Student: The target is a conserved domain protein from Bacillota: MAFSYNKLWKLLIDKKMMKKDLMAKTNLTSTTMAKMSKDLPVSMDVLARICKALDVNIGDIVDYVDDETPTI

The starting binder is a nanobody: QVQLQESGGGLVQAGGSLRLSCAASGSIFELLQADWDRQAPGKQRELVATITADGNAFYADSVKGRFTISRDNAKNTVYLQMNSLKPEDTAVYYCNADIEDADGELYMYWGQGTQVTVSS

Predicted structure:
Amino acid sequence: MAFSYNKLWKLLIDKKMMKKDLMAKTNLTSTTMAKMSKDLPVSMDVLARICKALDVNIGDIVDYVDDETPTI
Amino acid sequence: QVQLQESGGGLVQAGGSLRLSCAASGSIFELLQADWDRQAPGKQRELVATITADGNAFYADSVKGRFTISRDNAKNTVYLQMNSLKPEDTAVYYCNADIEDADGELYMYWGQGTQVTVSS
């Protein structure tokens, strides 16, 4: 089971927003940001905070990648 | 115990090229997503380029087609190749990266910045 946060990173650069700016708007931690960089799951609360800060929906920040299952 | 260090900045004539490096050192398991930001005199810091852990790159409109972000995972290093430089590219360039250390801890790190000056 795999996730992709590529949309989030593209959205940040399109909005000219650094990761530290998103952290300040959402109160997310450096650890949570790094989890998303590793494409790991985060809580629905985290996703909601990001959606509110960026005025988007969950589907605009994360994808499920159906055919890419890590073997390790 | 993880540190980022930028290098490769300097003075270059308009139309020239520079390659910036951002090297991560210490007890590193994996370099994840990394960014280059810049701050010109009297301006707010702005995001310039992003590279994901799997190598997808995204760019600010002001640098598309001129700058290329890349990574060398064997060296835990991220690069910014800057071509067709303009005086308005003059800034301090900062890298930041998300890193998993050897103990499995995930955290964001920032470098100190490197000056790029493009002369007319």
């Amino acid at each position: 089971m795999a996730f992709s946060y590529n949309k989030l990173w593209k959205l940040l650069i399109d909005k000219k927003m650094m990761k530290k700016d998103l952290m300040a708007k959402t109160n997310l931690t450096s650890t949570t940001m790094a989890k998303m960089s590793k494409d790991l799951p985060v809580s629905m609360d985290v996703l909601a905070r990001i959606c509110k800060a960026l005025d988007v929906n969950i589907g605009d920040i994360v994808d499920y990648v159906d055919d890419e299952t890590p073997t390790i | 115990q993880v540190q980022l260090q930028e290098s490769g900045g300097g003075l270059v004539q308009a139309g020239g090229s520079l390659r910036l490096s951002c090297a991560a050192s210490g007890s590193i398991f994996e370099l994840l997503q990394a960014d280059w930001d810049r701050q010109a005199p009297g301006k707010q810091r702005e995001l310039v380029a992003t590279i994901t852990a799997d190598g997808n790159a995204f760019y600010a409109d002001s640098v598309k087609g001129r700058f290329t972000i890349s990574r060398d995972n064997a060296k835990n290093t991220v690069y910014l190749q800057m071509n067709s430089l303009k005086p308005e590219d003059t800034a301090v360039y900062y890298c930041n990266a998300d890193i998993e250390d050897a103990d499995g801890e995930l955290y964001m790190y920032w470098g100190q910045g490197t000056q790029v000056t493009v002369s007319s």

With each chain numbered sequentially, where do they meet?

Tutor: On a mostly helical target surface that includes Trp9, Ile13, Ala34, Ser37 and several lysines, among them Lys19 and Lys38. All three nanobody CDR loops and some framework residues take part. These structures and binding effects, however plausible, are only computed predictions. Each round changes the nanobody and is compared with the reference, the best design so far.

Student: What does Ala53→Gln/Leu106→Gln do? Ala53 in CDR2 grazes target Ser37, while Leu106 in CDR3 rests on target Ala34 and Lys35 and makes a backbone hydrogen bond to Thr31.

Tutor: It is predicted to weaken binding greatly, and no reliable complex emerges. Losing leucine's nonpolar contact may matter, but the two changes cannot be separated.

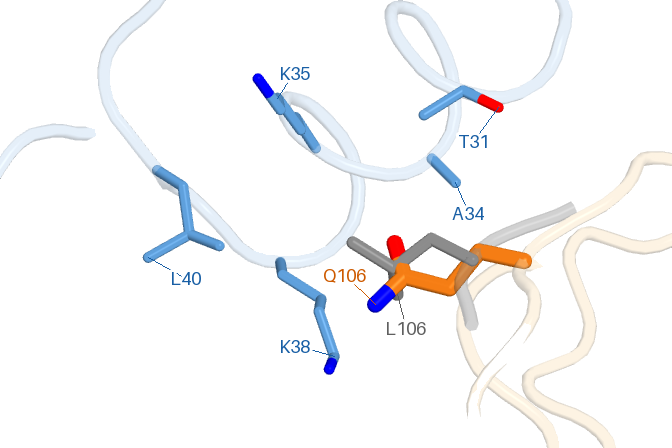
Leu106→Gln near target Thr31, Ala34 and Lys35, with the old side chain gray, the new one orange and target residues blue. These views use one predicted model apiece and draw its polar contacts as dashes; only those that persist from model to model count as bonds in the text.

Student: And Thr52→Phe/Tyr59→Trp/Tyr107→Trp? The old residues only brush the target: Thr52 at Asn6 and Trp9, Tyr59 at Ile13, and Tyr107 at Ser30, Thr31 and Ala34.

Tutor: This is expected to be a weaker binder. Phe52 reaches target Trp9 and Trp107 meets target Ser30, but binder Phe58 leaves Trp9 and binder Asp35 loses its salt bridge to target Lys19. The added bulk may displace existing contacts.

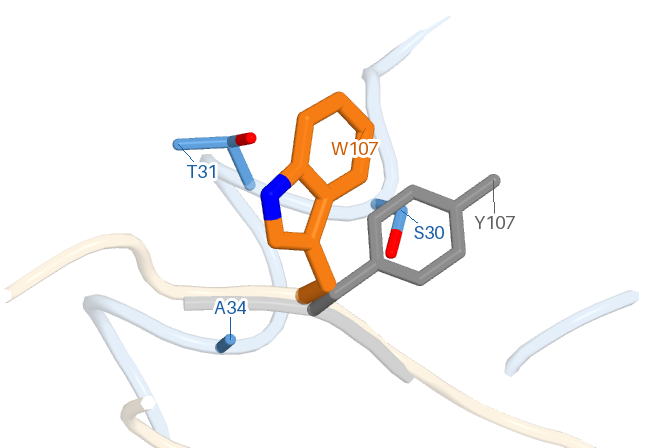
Tyr107→Trp beside target Ser30, Thr31 and Ala34.

Student: What about Thr50→Phe, where the CDR2 threonine just reaches target Trp9 and Ile13?

Tutor: It is predicted to be damaging. The new ring lies against both, yet binder Phe58 again loses Trp9, shifting toward target Asn6. The two rings probably compete for space.

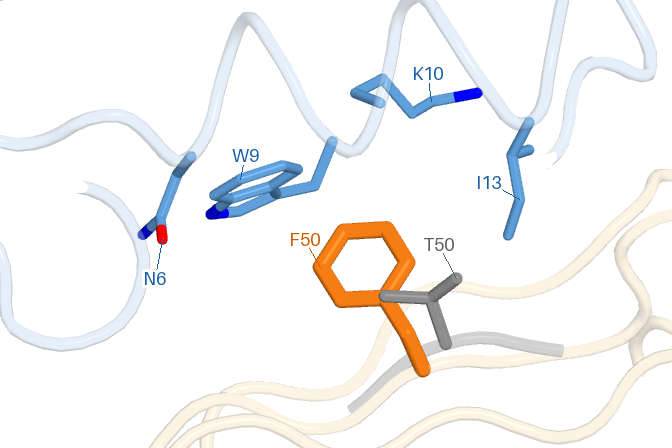
Thr50→Phe near target Trp9 and Ile13.

Student: Take Glu30→Asp/Phe58→Glu. Glu30 in CDR1 pairs with target Lys38, and Phe58 covers target Trp9, Lys10 and Ile13.

Tutor: The pair is predicted to weaken binding. The shorter Asp30 finds no steady partner, and Glu58 forms a salt bridge with Lys10 but gives up Trp9. A charge may be poor compensation for aromatic packing.

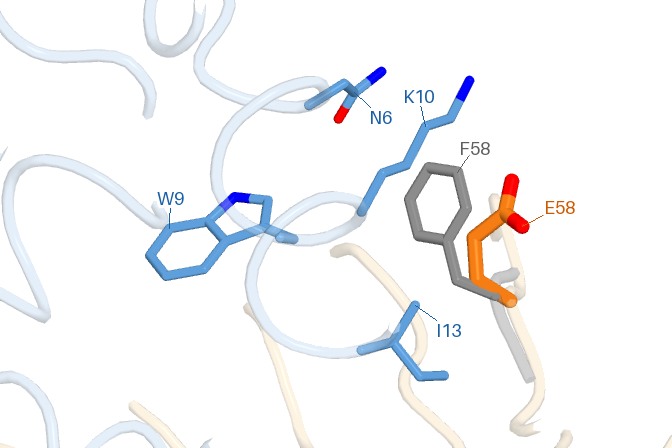
Phe58→Glu with target Trp9, Lys10 and Ile13.

Student: How does Asp98→Phe/Leu106→Pro fare? Asp98 in CDR3 forms a salt bridge with target Lys19, touches Ala34 and hydrogen-bonds to Ser37. Leu106 sits by target Thr31, Ala34 and Lys35.

Tutor: It is predicted to be tolerated, without displacing the reference. Phe98 spreads over target Lys19, Met23, Ser30 and Met33, partly replacing binder Met108, while Pro106 keeps only Ala34. New packing may offset the lost polar bonds.

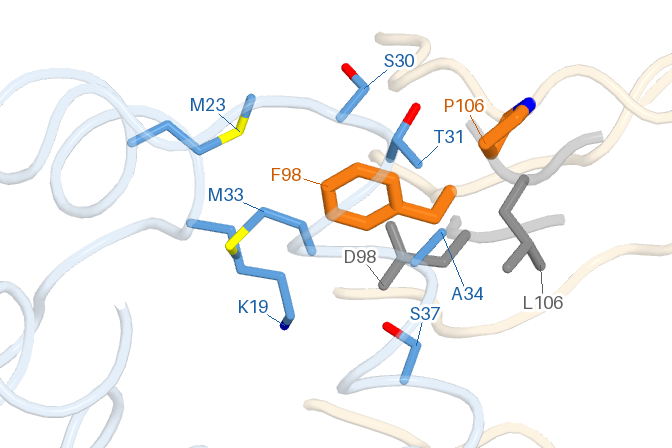
Asp98→Phe/Leu106→Pro around target Lys19, Met23, Met33 and Ala34.

Student: What of Ile28→Val/Gln33→Pro/Met108→Glu? In CDR1, Ile28 has no steady contact and Gln33 lies against target Trp9 and Lys19. Met108 in CDR3 touches target Lys19, Met23, Ser30 and Met33.

Tutor: This is expected to be a much weaker binder, with no dependable placement on the target. Proline could distort CDR1, but none of the three changes is isolated here.

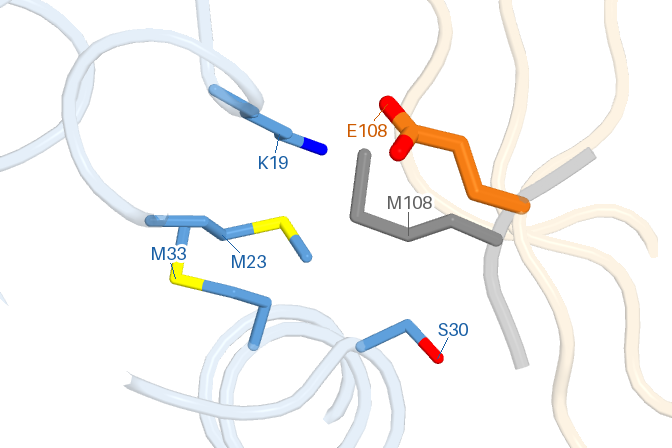
Met108→Glu near target Lys19, Met23, Ser30 and Met33.

Student: Consider Glu30→Leu/Tyr59→Leu/Asn96→His. Glu30 has its bridge to target Lys38, while Tyr59 and Asn96 skim target Ile13 and Lys19, respectively.

Tutor: Predicted binding is about the same, so the reference stays. Neither Leu30 nor His96 holds a contact, and binder Asp35 loses target Lys19. Those salt bridges may be dispensable, or offset by a new one between binder Glu46 and target Lys16.

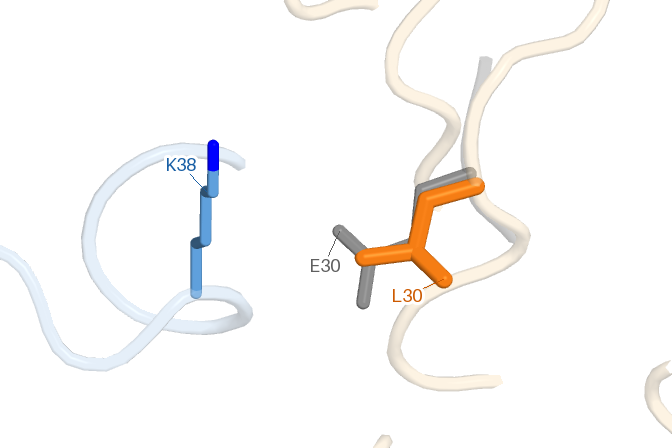
Glu30→Leu beside target Lys38.

Student: And Tyr59→Arg alone, at that glancing contact with target Ile13?

Tutor: It is predicted to be tolerated, with no clear gain. Arginine also only skims Ile13, which suggests that this position contributes little directly.

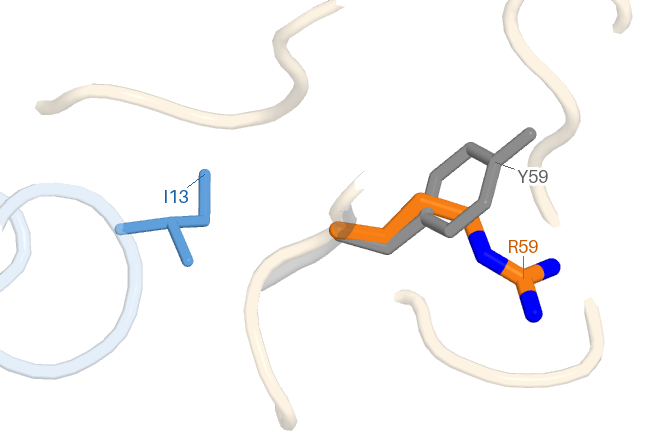
Tyr59→Arg beside target Ile13.

Student: What about Tyr107→Ile? This CDR3 tyrosine brushes target Ser30, Thr31 and Ala34.

Tutor: Binding is expected to be essentially unchanged, and the reference stands. Isoleucine still brushes Ser30 and Ala34, so the ring seems unnecessary.

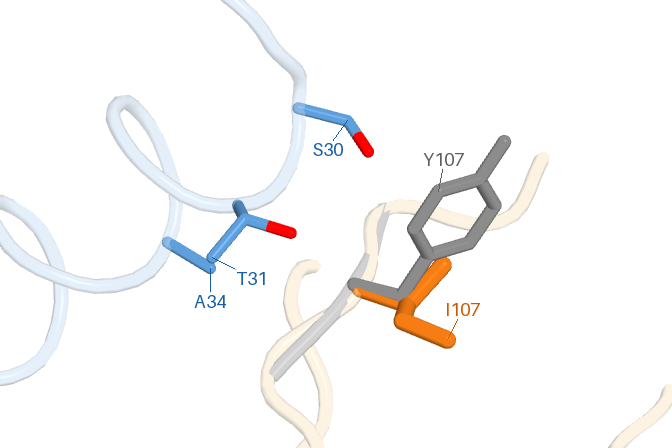
Tyr107→Ile near target Ser30, Thr31 and Ala34.

Student: How about Gln33→Leu/Ala53→Arg? Gln33 rests on target Trp9 and Lys19, and Ala53 hardly reaches target Ser37.

Tutor: The pair is predicted to strengthen binding and becomes the reference. Leu33 keeps both contacts and adds Ser37. Arg53 lies along target Lys38, hydrogen-bonds to its backbone and pairs with target Asp39, though binder Glu30 loses its bridge. Leucine plausibly suits the tryptophan ring and lysine's nonpolar stem, and arginine the acidic neighbor, but either change could supply the gain.

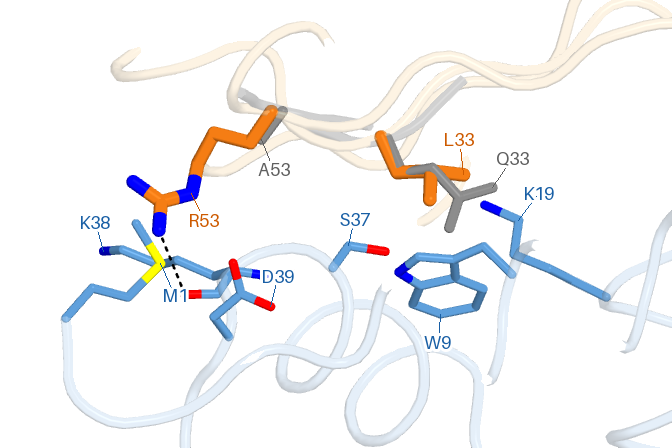
Gln33→Leu/Ala53→Arg among target Trp9, Lys19, Ser37, Lys38 and Asp39.

Student: From there, what does Arg53→Asp/Met108→Leu do? Arg53 holds target Lys38 and Asp39, and Met108 touches target Lys19, Met23 and Ser30.

Tutor: It is predicted to be severely damaging. Asp53 puts a negative charge beside Asp39, and Leu108 keeps only Lys19. Repulsion in place of attraction is a likely contributor.

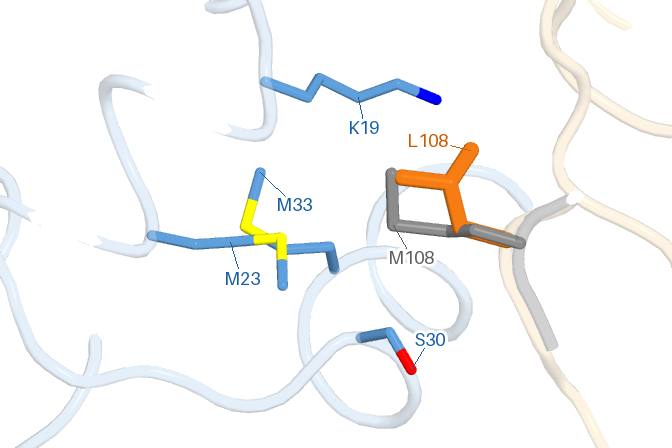
Met108→Leu near target Lys19, Met23 and Ser30.

Student: And Leu33→Gly/Met108→Glu? Leu33 contacts target Trp9, Lys19 and Ser37, with Met108 also on Lys19, plus Met23 and Ser30.

Tutor: This is predicted to weaken binding sharply, leaving no credible bound arrangement. Glycine removes a central side chain and may loosen CDR1, but the glutamate's share remains unknown.

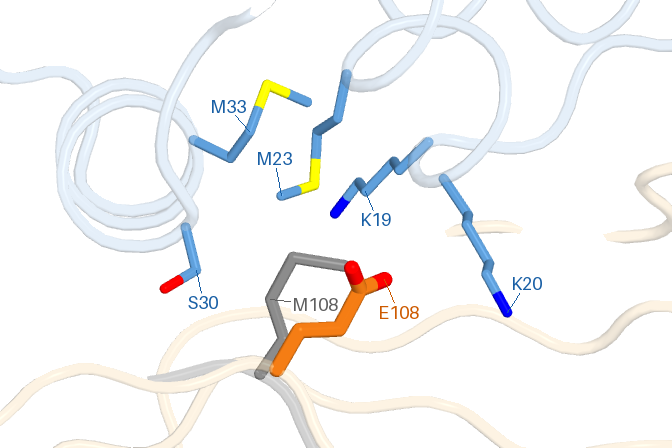
Met108→Glu near target Lys19, Lys20 and Met23.

Student: What about Arg53→Ile/Met108→Ser, replacing the arginine on target Lys38 and Asp39 and the methionine on target Lys19, Met23 and Ser30?

Tutor: That is expected to be a weaker binder. Ile53 only grazes target Ser37 and Asp39, and Ser108 scarcely reaches Lys19 and Ser30. Both probably surrender contacts without offering replacements.

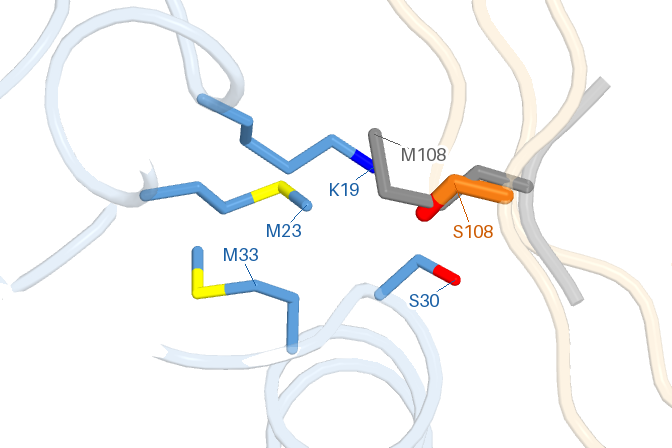
Met108→Ser with target Lys19, Met23 and Ser30.

Student: Take Asp35→Asn/Tyr59→Arg/Asp98→Gln. Asp35 now skims target Lys19, Tyr59 skims target Ile13, and Asp98 bonds to target Lys19 and Ser37.

Tutor: The combination is predicted to be very damaging, and no trustworthy complex forms. Arg59 was tolerated earlier, so suspicion falls on neutralizing two acids near Lys19. Phe98 also removed a charge, but brought broad packing that glutamine may not match.

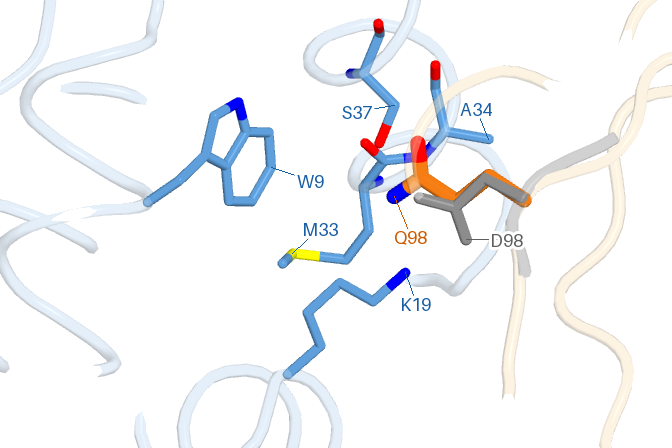
Asp98→Gln near target Lys19, Ala34 and Ser37, with the variant laid onto the reference's pose.

Student: How does Thr52→Val/Phe58→Ile/Leu106→Tyr fare? Thr52 brushes target Asn6 and Trp9, Phe58 covers those plus Lys10 and Ile13, and Leu106 meets target Thr31, Ala34 and Lys35.

Tutor: It is predicted to weaken binding. Val52 gains Trp9 and Ile58 loses Asn6. Tyr106 trades Lys35 for target Lys38 and drops the backbone bond to Thr31. Much packing remains, so the contacts give no clear explanation.

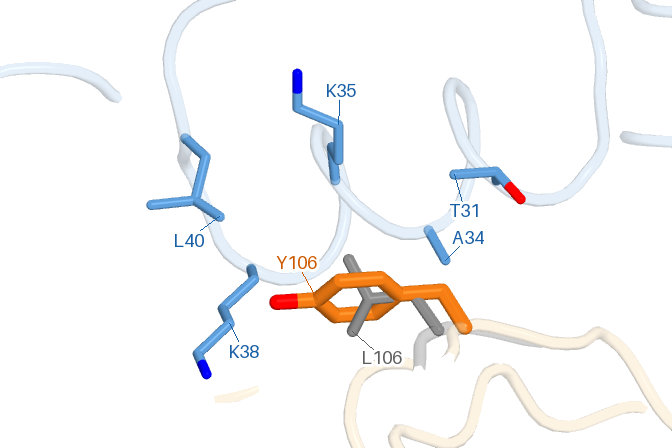
Leu106→Tyr near target Thr31, Ala34, Lys35 and Lys38.

Student: And Met108→Glu by itself, where methionine lies on target Lys19, Met23 and Ser30?

Tutor: It is predicted to be advantageous and becomes the reference. Glu108 swaps that packing for a salt bridge with Lys19, which binder Asp98 also engages. Charge pairing seems worth more here than nonpolar contact. This also points to Pro33 and Gly33 as the likelier culprits in the earlier rounds containing Glu108.

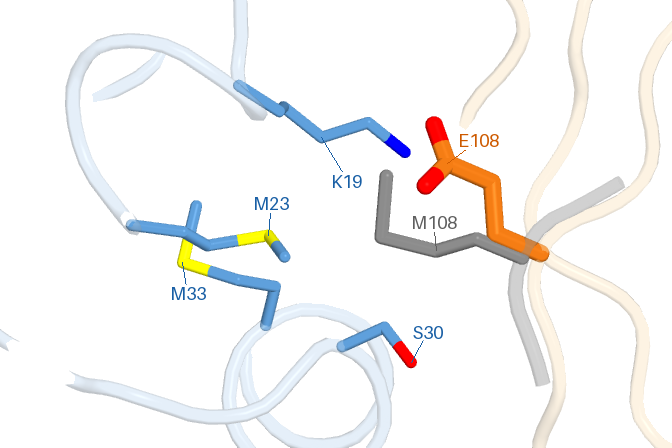
Met108→Glu beside target Lys19, Met23, Ser30 and Met33.

Student: What of Ile28→Val/Asn56→Val/Tyr107→Gly? Asn56 in CDR2 rests on target Asn6, and the other two currently have no steady contact.

Tutor: This is expected to be a stronger binder, and all three carry forward. Val28 stays clear of the target, Val56 just reaches Asn6 and Gly107 grazes target Ala34. Such light contacts do not explain the gain, though loop shape might.

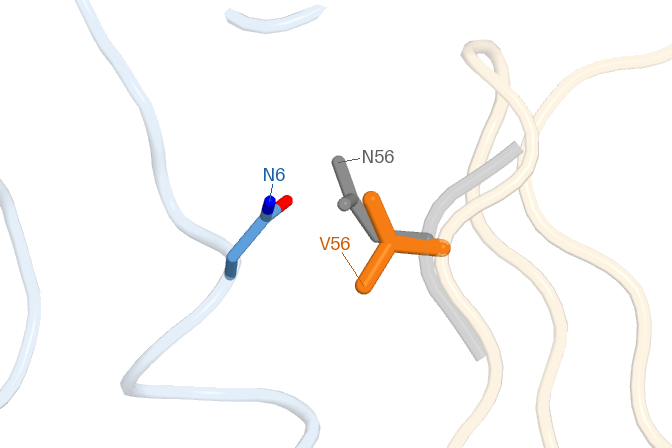
Asn56→Val beside target Asn6.

Student: What does Glu100→Pro do? That CDR3 glutamate forms a salt bridge with target Lys38.

Tutor: It is predicted to weaken binding greatly. Pro100 makes no steady contact, binder Leu33 loses target Ser37, and binder Asp98 loses target Ala34. Proline probably both removes a useful charge and bends the loop.

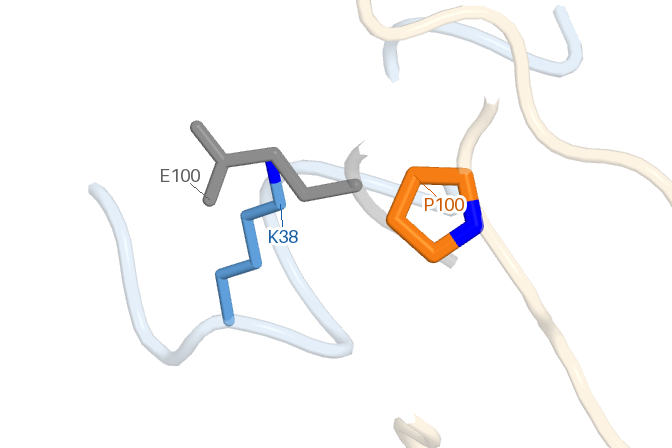
Glu100→Pro beside target Lys38.

Student: And Leu33→Met/Thr50→Ser/Phe58→Leu? Leu33 touches target Trp9, Lys19 and Ser37, Thr50 skims target Trp9 and Ile13, and Phe58 covers target Asn6, Trp9 and Lys10.

Tutor: These changes are predicted to be damaging. Met33 keeps only Trp9, Ser50 merely brushes Ile13, and Leu58 exchanges Asn6 for Ile13. Binder Asn96 also loses a hydrogen bond to Lys19. The replacements keep similar chemistry, so shape probably matters.

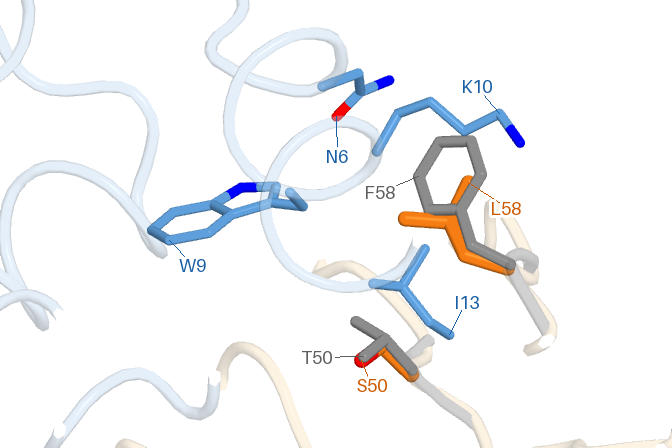
Phe58→Leu/Thr50→Ser around target Asn6, Trp9, Lys10 and Ile13.

Student: Which design comes out best overall?

Tutor: The one carrying Ile28→Val/Gln33→Leu/Ala53→Arg/Asn56→Val/Tyr107→Gly/Met108→Glu. It has a confidently modelled interface and is expected to be a much stronger binder than the start: QVQLQESGGGLVQAGGSLRLSCAASGSVFELLLADWDRQAPGKQRELVATITRDGVAFYADSVKGRFTISRDNAKNTVYLQMNSLKPEDTAVYYCNADIEDADGELGEYWGQGTQVTVSS

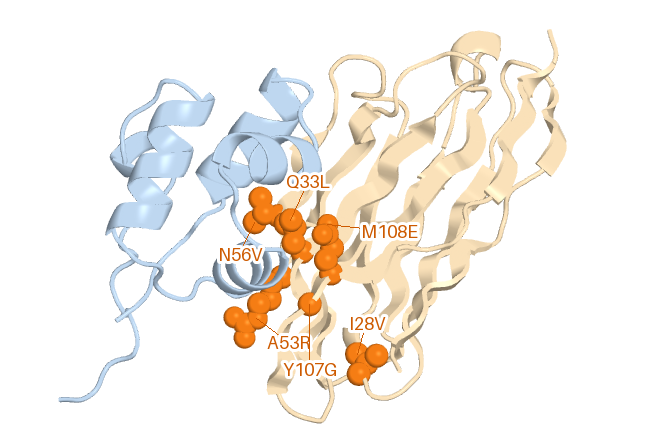
The whole final complex, with the target pale blue, the binder pale orange and side chains that differ from the start as orange spheres.

Student: So what does this target want from a binder?

Tutor: The predictions favor acidic CDR3 side chains facing its lysines: Asp98 and Glu108 at target Lys19, and Glu100 at target Lys38. Single changes support Glu108 and Glu100 most directly.

They also favor well-fitted nonpolar side chains: binder Leu33 on target Trp9, Lys19 and Ser37, binder Phe58 on target Trp9, and binder Leu106 on target Ala34 and Lys35. Arginine suits binder position 53, although the best design retains only its packing on target Lys38. Evidence for these comes from combined changes. Binder positions 59 and 107 appear more permissive.

The predictions argue against a large ring at binder position 50 and proline at 100. Less certainly, they disfavor proline or glycine at 33, an acid at 53 beside target Asp39, replacing the ring at 58, and neutralizing binder Asp35 and Asp98 together.